User: I'd like to understand a 63-residue minibinder and its target, a putative HTH-type transcriptional regulator from an archaeon. These are the sequences.
Target: MKSSNYPNYSQTAKAAAHPGPGGADSAGFEPDEKDAAILGALRENARQSVIQLTRKTRIPPTTIHHRLAKMKKAGVITQYTIRVDRKKLGLKICALIFVTVDNARLEPESKKGGLAKRLLKYPQVEEVFETTGTIDVIVKVYGKDVEDVTDFVIHHIREIAGVTRTETVIALSEAMK
Starting binder: SKKEKEKRKEFYELFPEILEKAKKGEVTPEDQRKLIEMYRFYRKNGLDDVAKIVDQLFKKLLR

The predicted pose of the binder on its target:
């Protein structure tokens, strides 16, 4: 299988669109089949040792070390983190907040992706999508109960200049890869 | 009021419980009556955003 499971968007093209100092030797990252195999294995279980990755991928440990370092330096691997079951932490409500904005009324710092960054600073917020269509932003939040969610919407989201409408929808269930 | 706070505490646990039952297809007529009670309580106490969410679940369960 070719490493081209991704859309044919070169990392080199992104580096050229955002030219850094010097640039040439670090201008782009071009993943191959070995990189794809390592990423696939990590996606299944990121706590694997290099030896376990070698056994699964048949790639020598020194090559795995080099490839991981290269992918981290290039920003392909952004971080190692955990996935948690929020309900077991007492955050029993998952909600999607559909937000409509009037761009003319947005504060300057909220324009050009600034609104999403602002929303992500709240600990209740898990994900933010700036979307096309009649809805401008979708905010995924977790809360202890319904009042916790609606309090967040009323006191934080609706207080943002330019927000004209919100609709809160409760997730009945959640499935994740 | 103390009675109002006690009702909100009761509903704090009840709504997630009914959500779990809805996921399993185990919602009872008593659960549906409790949702109506929750809706009326939140409307009467000026918590319209909460009441709307309760109503959304109730209507979903009728389908």
């Amino acid at each position: 299988m070719k490493s081209s499971n991704y859309p044919n968007y070169s990392q080199t093209a992104k580096a050229a669109a955002h030219p850094g100092p010097g640039g040439a030797d670090s201008a782009g990252f071009e993943p191959d089949e070995k990189d794809a195999a390592i990423l696939g294995a990590l996606r299944e279980n990121a706590r694997q040792s290099v030896i376990q990755l070698t056994r699964k991928t048949r790639i020598p440990p020194t090559t795995i070390h080099h490839r991981l370092a290269k992918m981290k330096k290039a920003g392909v691997i952004t971080q190692y983190t955990i996935r948690v079951d929020r309900k077991k932490l007492g955050l029993k409500i998952c909600a999607l907040i559909f937000v409509t904005v009037d761009n003319a009324r947005l504060e300057p710092e909220s324009k050009k992706g600034g609104l999403a960054k602002r929303l992500l600073k709240y600990p209740q917020v898990e994900e933010v999508f700036e979307t096309t269509g009649t809805i401008d932003v979708i905010v995924k939040v977790y809360g202890k109960d319904v009042e916790d969610v609606t309090d967040f919407v009323i006191h934080h989201i609706r207080e943002i200049a330019g927000v004209t409408r919100t609709e809160t929808v409760i997730a009945l269930s959640e499935a994740m890869k | 009021s103390k009675k109002e706070k006690e009702k909100r505490k009761e509903f704090y646990e009840l709504f997630p419980e009914i959500l779990e039952k809805a996921k399993k297809g185990e919602v009872t007529p008593e659960d549906q009556r409790k949702l109506i009670e929750m809706y009326r309580f939140y409307r009467k106490n000026g918590l319209d955003d909460v009441a709307k969410i309760v109503d959304q679940l109730f209507k979903k369960l009728l389908r």
Which part of the target does the binder cover?

Advisor: It covers a patch built from one helix and the sheet beside it. The helix supplies V146, E147, T150, D151, I154 and R158, with K144 and D145 in the loop just before it. The strands supply K92 and I93 on one side and R165 through I170 on the other, and A171 and L172 follow in a loop. So the patch has an acidic side (D145, E147, D151), a greasy middle (I93, V146, I170, L172) and a basic corner (R158, R165). All the structures and binding changes we'll discuss are a model's predictions; nobody has observed them in an experiment. The model also can't place the starting binder with confidence, so its contacts are unknown.

User: Let's begin with Y42→W, in the binder's helix 2. We can't say what Y42 touches. Does the change make the binder–target association less stable?

Advisor: No, the predicted stability is about the same, so the starting design stays the best design so far. W42 has no reliable placement either. Both side chains are large and aromatic, which may be why little changes.

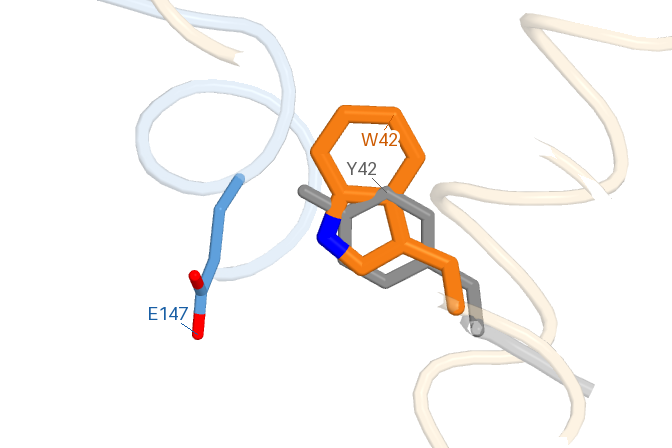
Close-up of Y42→W, with the old side chain in gray, the new one in orange and the target's E147 in blue. Throughout, dashed lines are the polar contacts of just the one model drawn; the text counts only contacts that most of the models share.

User: Next is Q56→M, in helix 3, where the contacts of Q56 are also unknown. Would you expect it to help this binder engage the target?

Advisor: No, the model expects it to hinder engagement, and Q56 stays. The variant has no trustworthy pose, so contacts can't explain the result. What we can say is that methionine gives up glutamine's polar amide for a greasy chain.

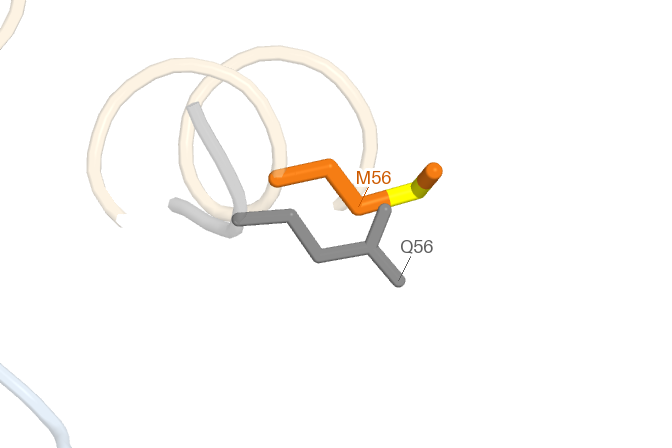
Close-up of Q56→M, with the old binder laid onto the new pose and no target residue close enough to be drawn.

User: Now R8→E/Q56→R, which pairs a helix 1 position with the same helix 3 position. Neither old residue has a known contact. What is the impact on binding strength?

Advisor: Predicted binding strength decreases, so neither change is kept. Again there is no dependable pose. R8→E reverses a charge, which could matter near a target with an acidic side, but the two changes came together and can't be separated.

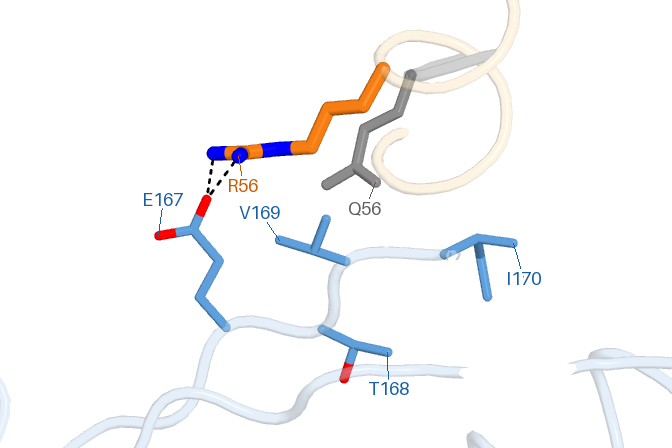
Close-up of Q56→R, with the target's E167, T168, V169 and I170 drawn.

User: What's E20→W/Q56→I likely to do to binding? E20 is in helix 1, and its contacts are as uncertain as those of Q56.

Advisor: Likely diminish it, according to the model, and both old residues stay. No contacts can be assigned to W20 or I56, so the cause is open. Both changes replace a polar side chain with a greasy one.

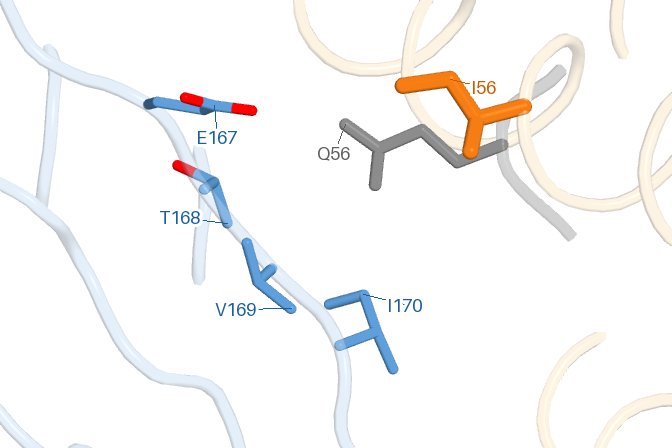
Close-up of Q56→I, with the target's E167, T168, V169 and I170 drawn.

User: What happens to binding if we go with R8→K/Q56→V? The old contacts are still unresolved.

Advisor: Binding is predicted to get weaker, and the starting design remains the best design so far. The new residues can't be placed reliably. R8→K keeps the positive charge, so loss of charge at 8 can't be the reason here. Q56 has now been replaced by M, R, I and V, each time with a worse prediction, though only the methionine variant changed it alone.

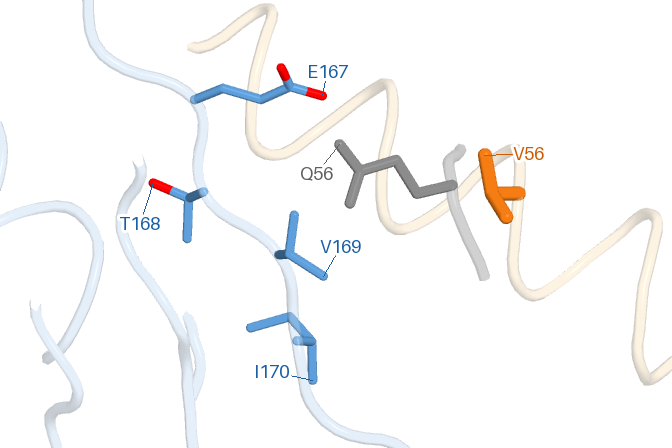
Close-up of Q56→V, with the target's E167, T168, V169 and I170 drawn.

User: What's the binding verdict on L47→R/V50→T? L47 is in the loop before helix 3 and V50 is in that helix, both without known contacts.

Advisor: Favorable: stronger binding is predicted, and both changes are carried forward. The model now gives contacts. R47 forms a salt bridge with the target's D151, while T50 sits against V146 and E147 and hydrogen-bonds to T150. A positive charge beside an acid and a small polar group beside a threonine both make sense, but the gain belongs to the pair.

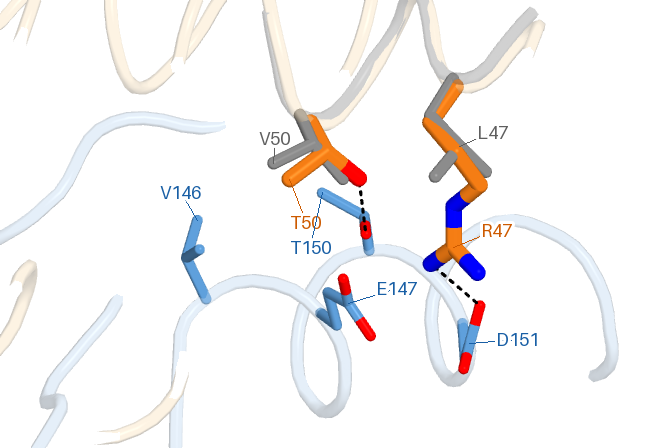
Close-up of L47→R/V50→T, with the target's V146, E147, T150 and D151 drawn.

User: Y12, in helix 1, rests against the target's D145. Does Y12→K make the association less stable?

Advisor: No, the association is predicted to become much more stable, and K12 joins the best design so far. K12 lies against both D145 and E147. Its positive charge probably suits those two acids better than a neutral tyrosine does. This was a single change, so the large gain is its own, even though P16 loses its contact with I93.

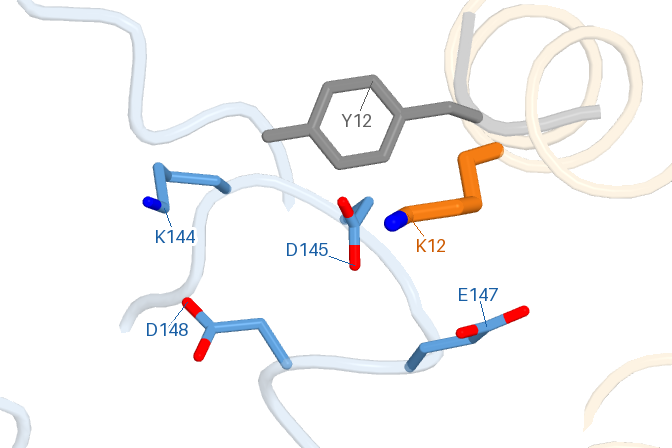
Close-up of Y12→K, with the target's K144, D145, E147 and D148 drawn.

User: Now R47→W/I53→L. R47 lies along E147 and forms salt bridges with E147 and D151, while I53, in helix 3, nestles among V146, T150, T168 and I170. Would you expect this to help?

Advisor: No, predicted engagement seems unaffected, so R47 and I53 stay. W47 still leans on E147 but loses both salt bridges, and L53 keeps every contact of I53. Leucine is about as greasy and as large as isoleucine, so that swap is mild. Perhaps tryptophan's broad surface makes up for the lost charge.

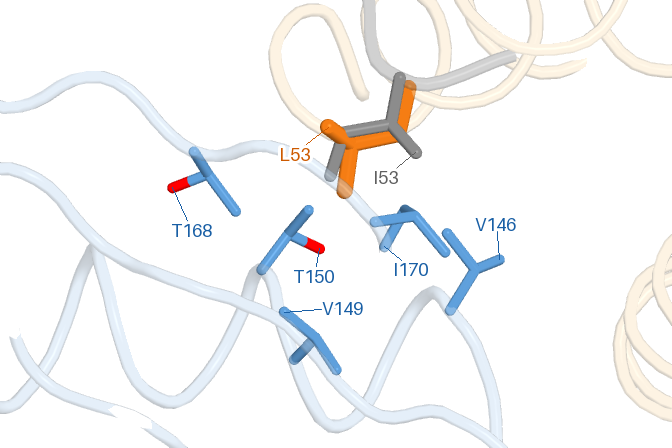
Close-up of I53→L, with the target's V146, V149, T150, T168 and I170 drawn.

User: R8 sits against E147 and forms a salt bridge with it, and Y42 hydrogen-bonds to the same residue and lies against it. What is the impact of R8→F/Y42→M on binding strength?

Advisor: Predicted binding strength decreases, and both old residues stay. F8 and M42 keep only a glancing contact with E147. Neither side chain can offer an acid a charge or a good hydrogen bond, which is a likely reason. T50 picks up contacts with E147, but K12, R47 and I53 each lose one elsewhere.

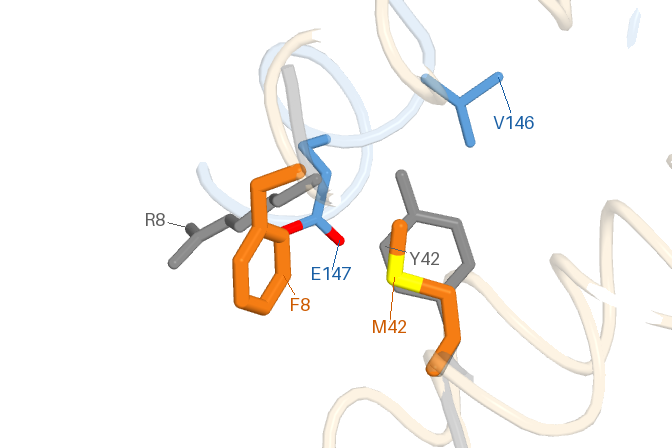
Close-up of R8→F/Y42→M, with the target's V146 and E147 drawn.

User: What's R47→L/L57→R likely to do? R47 has its salt bridges with E147 and D151, and L57, in helix 3, just grazes L172.

Advisor: Likely diminish binding, and by a lot in the model's view, so neither change is kept. The model no longer places the binder with confidence, leaving no new contacts to read. The pair takes a positive charge away from two acids and puts one next to a greasy leucine. Either could hurt, and this variant can't say which does.

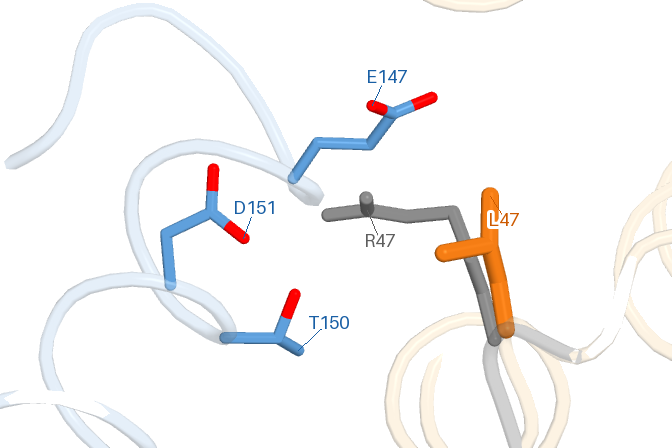
Close-up of R47→L, with the target's E147, T150 and D151 drawn.

User: What happens if we go with T50→K/K60→I? T50 touches V146 and hydrogen-bonds to T150, and K60, also in helix 3, lies against L172.

Advisor: Binding is predicted to get much weaker, and both old residues stay. Confidence in the pose is lost here too. Lysine is far bulkier than threonine and carries a charge, so it may not fit beside V146. K60→I changed at the same time, so its share is unknown.

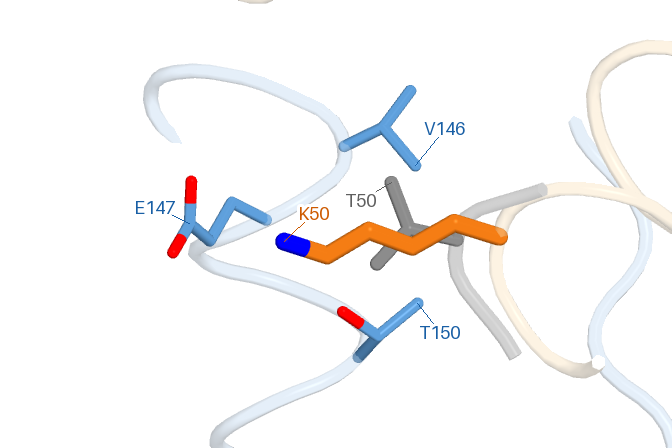
Close-up of T50→K, with the target's V146, E147 and T150 drawn.

User: What's the verdict on T50→V/I53→T? T50 has the contacts you just heard, and I53 still touches V146, T150, T168 and I170.

Advisor: Unfavorable: weaker binding is predicted, and the best design so far is unchanged. V50 touches V146 and E147 but loses the hydrogen bond to T150, because valine's side chain can't form one. T53 keeps V146 and T168 but gives up T150 and I170, as a smaller, more polar residue might. A new salt bridge from K12 to E147 doesn't rescue the pair.

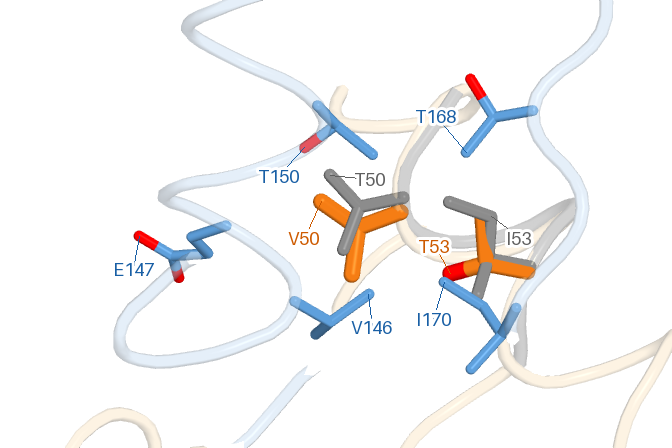
Close-up of T50→V/I53→T, with the target's V146, E147, T150, T168 and I170 drawn.

User: Does L19→M/R47→V make the association less stable? L19, in helix 1, touches I170 and L172, and R47 is bound to its two acids.

Advisor: Yes, the association is predicted to become less stable, so L19 and R47 stay. M19 keeps its old contacts and adds I93, while V47 has no lasting contact with the target. That makes the lost charge at 47 the likelier culprit, though the variant doesn't isolate it.

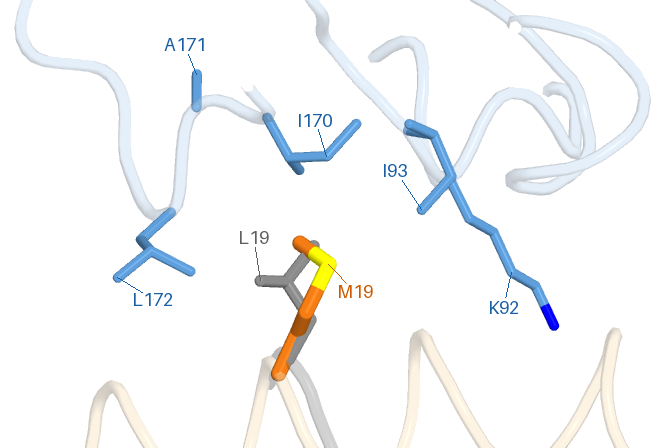
Close-up of L19→M, with the target's K92, I93, I170, A171 and L172 drawn.

User: Would Q56→I/L57→A help? The side chain of Q56 now shows a hydrogen bond to the backbone of T168, and L57 lightly touches L172.

Advisor: No, it is predicted to hinder engagement, and both old residues stay. I56 and A57 make no lasting contact. Isoleucine can't replace glutamine's hydrogen bond, and alanine is probably too short to reach L172. Gains by K12 and P16 elsewhere don't make up for it.

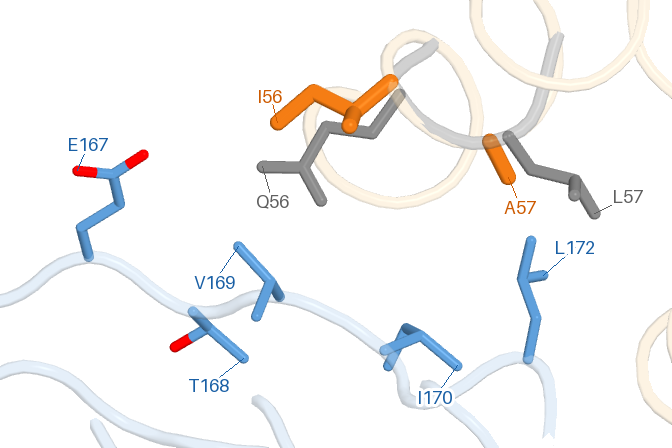
Close-up of Q56→I/L57→A, with the target's E167, T168, V169, I170 and L172 drawn.

User: D49, at the start of helix 3, touches T150 and I154 and forms a salt bridge with R158. What is the impact of D49→E?

Advisor: Predicted binding strength is unaffected, so D49 stays. E49 keeps all of those contacts and lies a little more against R158. The negative charge is the same, which probably explains the tie.

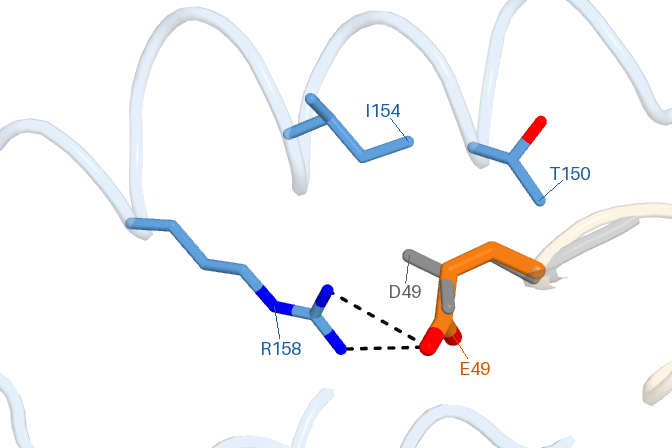
Close-up of D49→E, with the target's T150, I154 and R158 drawn.

User: What's P16→S/Y42→W likely to do? P16, in helix 1, sits against K92, and Y42 hydrogen-bonds to E147.

Advisor: Likely enhance binding, the model says, and both changes are carried forward. S16 still touches K92. W42 keeps the hydrogen bond to E147 and adds V146, which fits a larger aromatic surface. Y42→W alone made no real difference in the starting design, so the gain may depend on S16, on the earlier changes or on both.

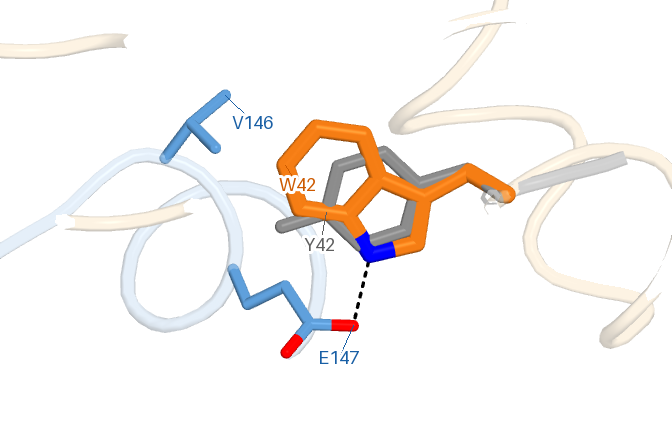
Close-up of Y42→W, with the target's V146 and E147 drawn.

User: What happens if we go with L19→V/K23→G? Both are in helix 1, with L19 against I170 and K23 against L172.

Advisor: Binding is predicted to improve, and this pair also joins the best design so far. V19 touches I93 as well as I170, staying greasy where the target is greasy. G23 has only slight contact with L172, but A22 and L57 now rest against that leucine. E20 loses a salt bridge with K87. The two changes can't be credited separately.

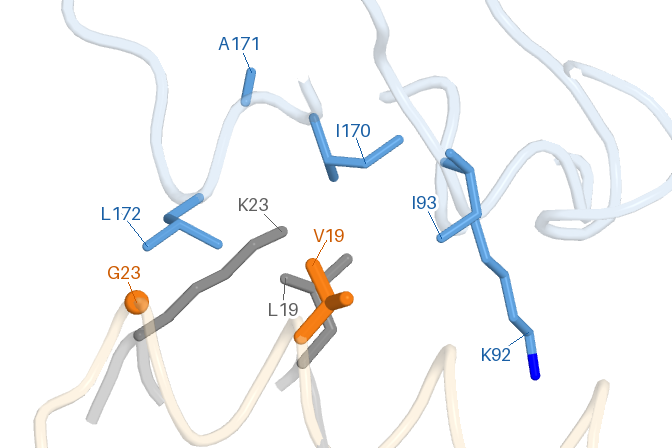
Close-up of L19→V/K23→G, with the target's K92, I93, I170, A171 and L172 drawn.

User: And the verdict on D49→E/I53→V? D49 still holds T150, I154 and R158, and I53 touches V146, T168 and I170.

Advisor: Indifferent: no real change is predicted, so D49 and I53 stay. E49 keeps the old contacts and adds a hydrogen bond to T168, and V53 touches the same three residues as before. Charge is preserved at one position and greasiness at the other, so a tie is unsurprising.

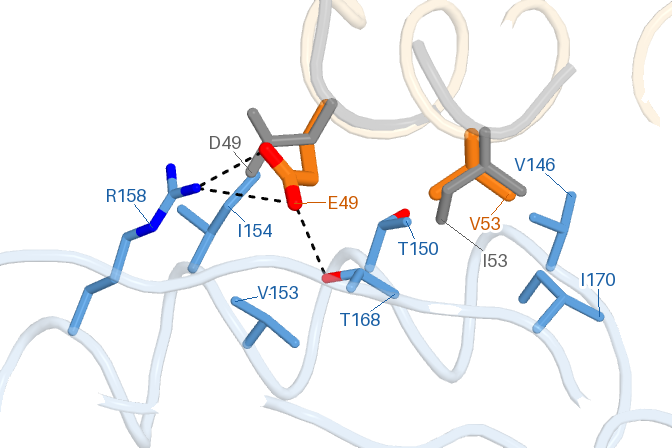
Close-up of D49→E/I53→V, with the target's V146, T150, V153, I154, R158, T168 and I170 drawn.

User: So which design comes out best overall?

Advisor: The one carrying Y12→K, P16→S, L19→V, K23→G, Y42→W, L47→R and V50→T. It is predicted to bind far better than the starting design, and the model is confident of its interface.
Final binder: SKKEKEKRKEFKELFSEIVEKAGKGEVTPEDQRKLIEMYRFWRKNGRDDTAKIVDQLFKKLLR

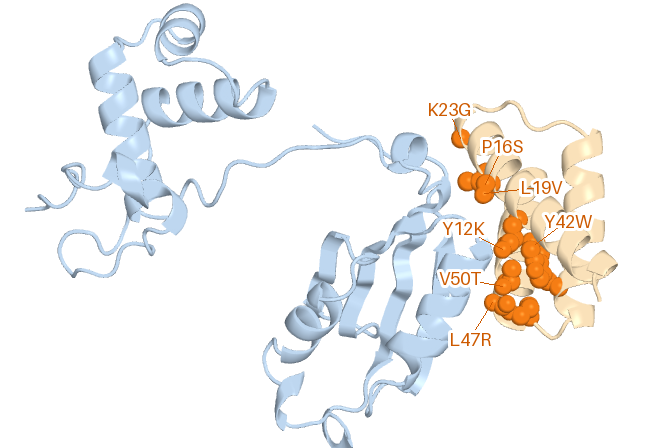
The whole final complex, with the target in pale blue, the binder in pale orange and the side chains that differ from the start shown as orange spheres.

User: What does this target want from a binder, then?

Advisor: On the acidic side, the predictions favor positive charge. K12 by D145 and E147 is the clearest case, since it was tested alone. R8 and R47 also form salt bridges there. Leucine or valine at 47 came with worse predictions, but tryptophan came with a tie, so arginine isn't the only option. An aromatic residue at 42 suits E147 and V146, whereas methionine there was part of a losing pair.

In the greasy middle, the predictions favor F15, V19, A22, I53 and L57 against I93, V146, I170 and L172. Position 53 seems to accept isoleucine, leucine or valine, while threonine appeared only in a losing pair. Arginine or alanine at 57 also appeared only in losing pairs.

Some spots call for a specific polar group. Q56 hydrogen-bonds to the backbone of T168, and every replacement tried was predicted to be worse. T50 is small and bonds to T150, and lysine or valine there came with losses. Position 49 wants a negative charge for R158, and aspartate and glutamate look equivalent.

The things to avoid, then, are greasy replacements at 56, bulk or charge at 50, and a positive charge facing L172 from 57, with some doubt wherever changes came in pairs. One loose end is K52, which sits near the target's R165 with the same charge. A neutral or acidic residue might suit that spot better, but no variant tests it.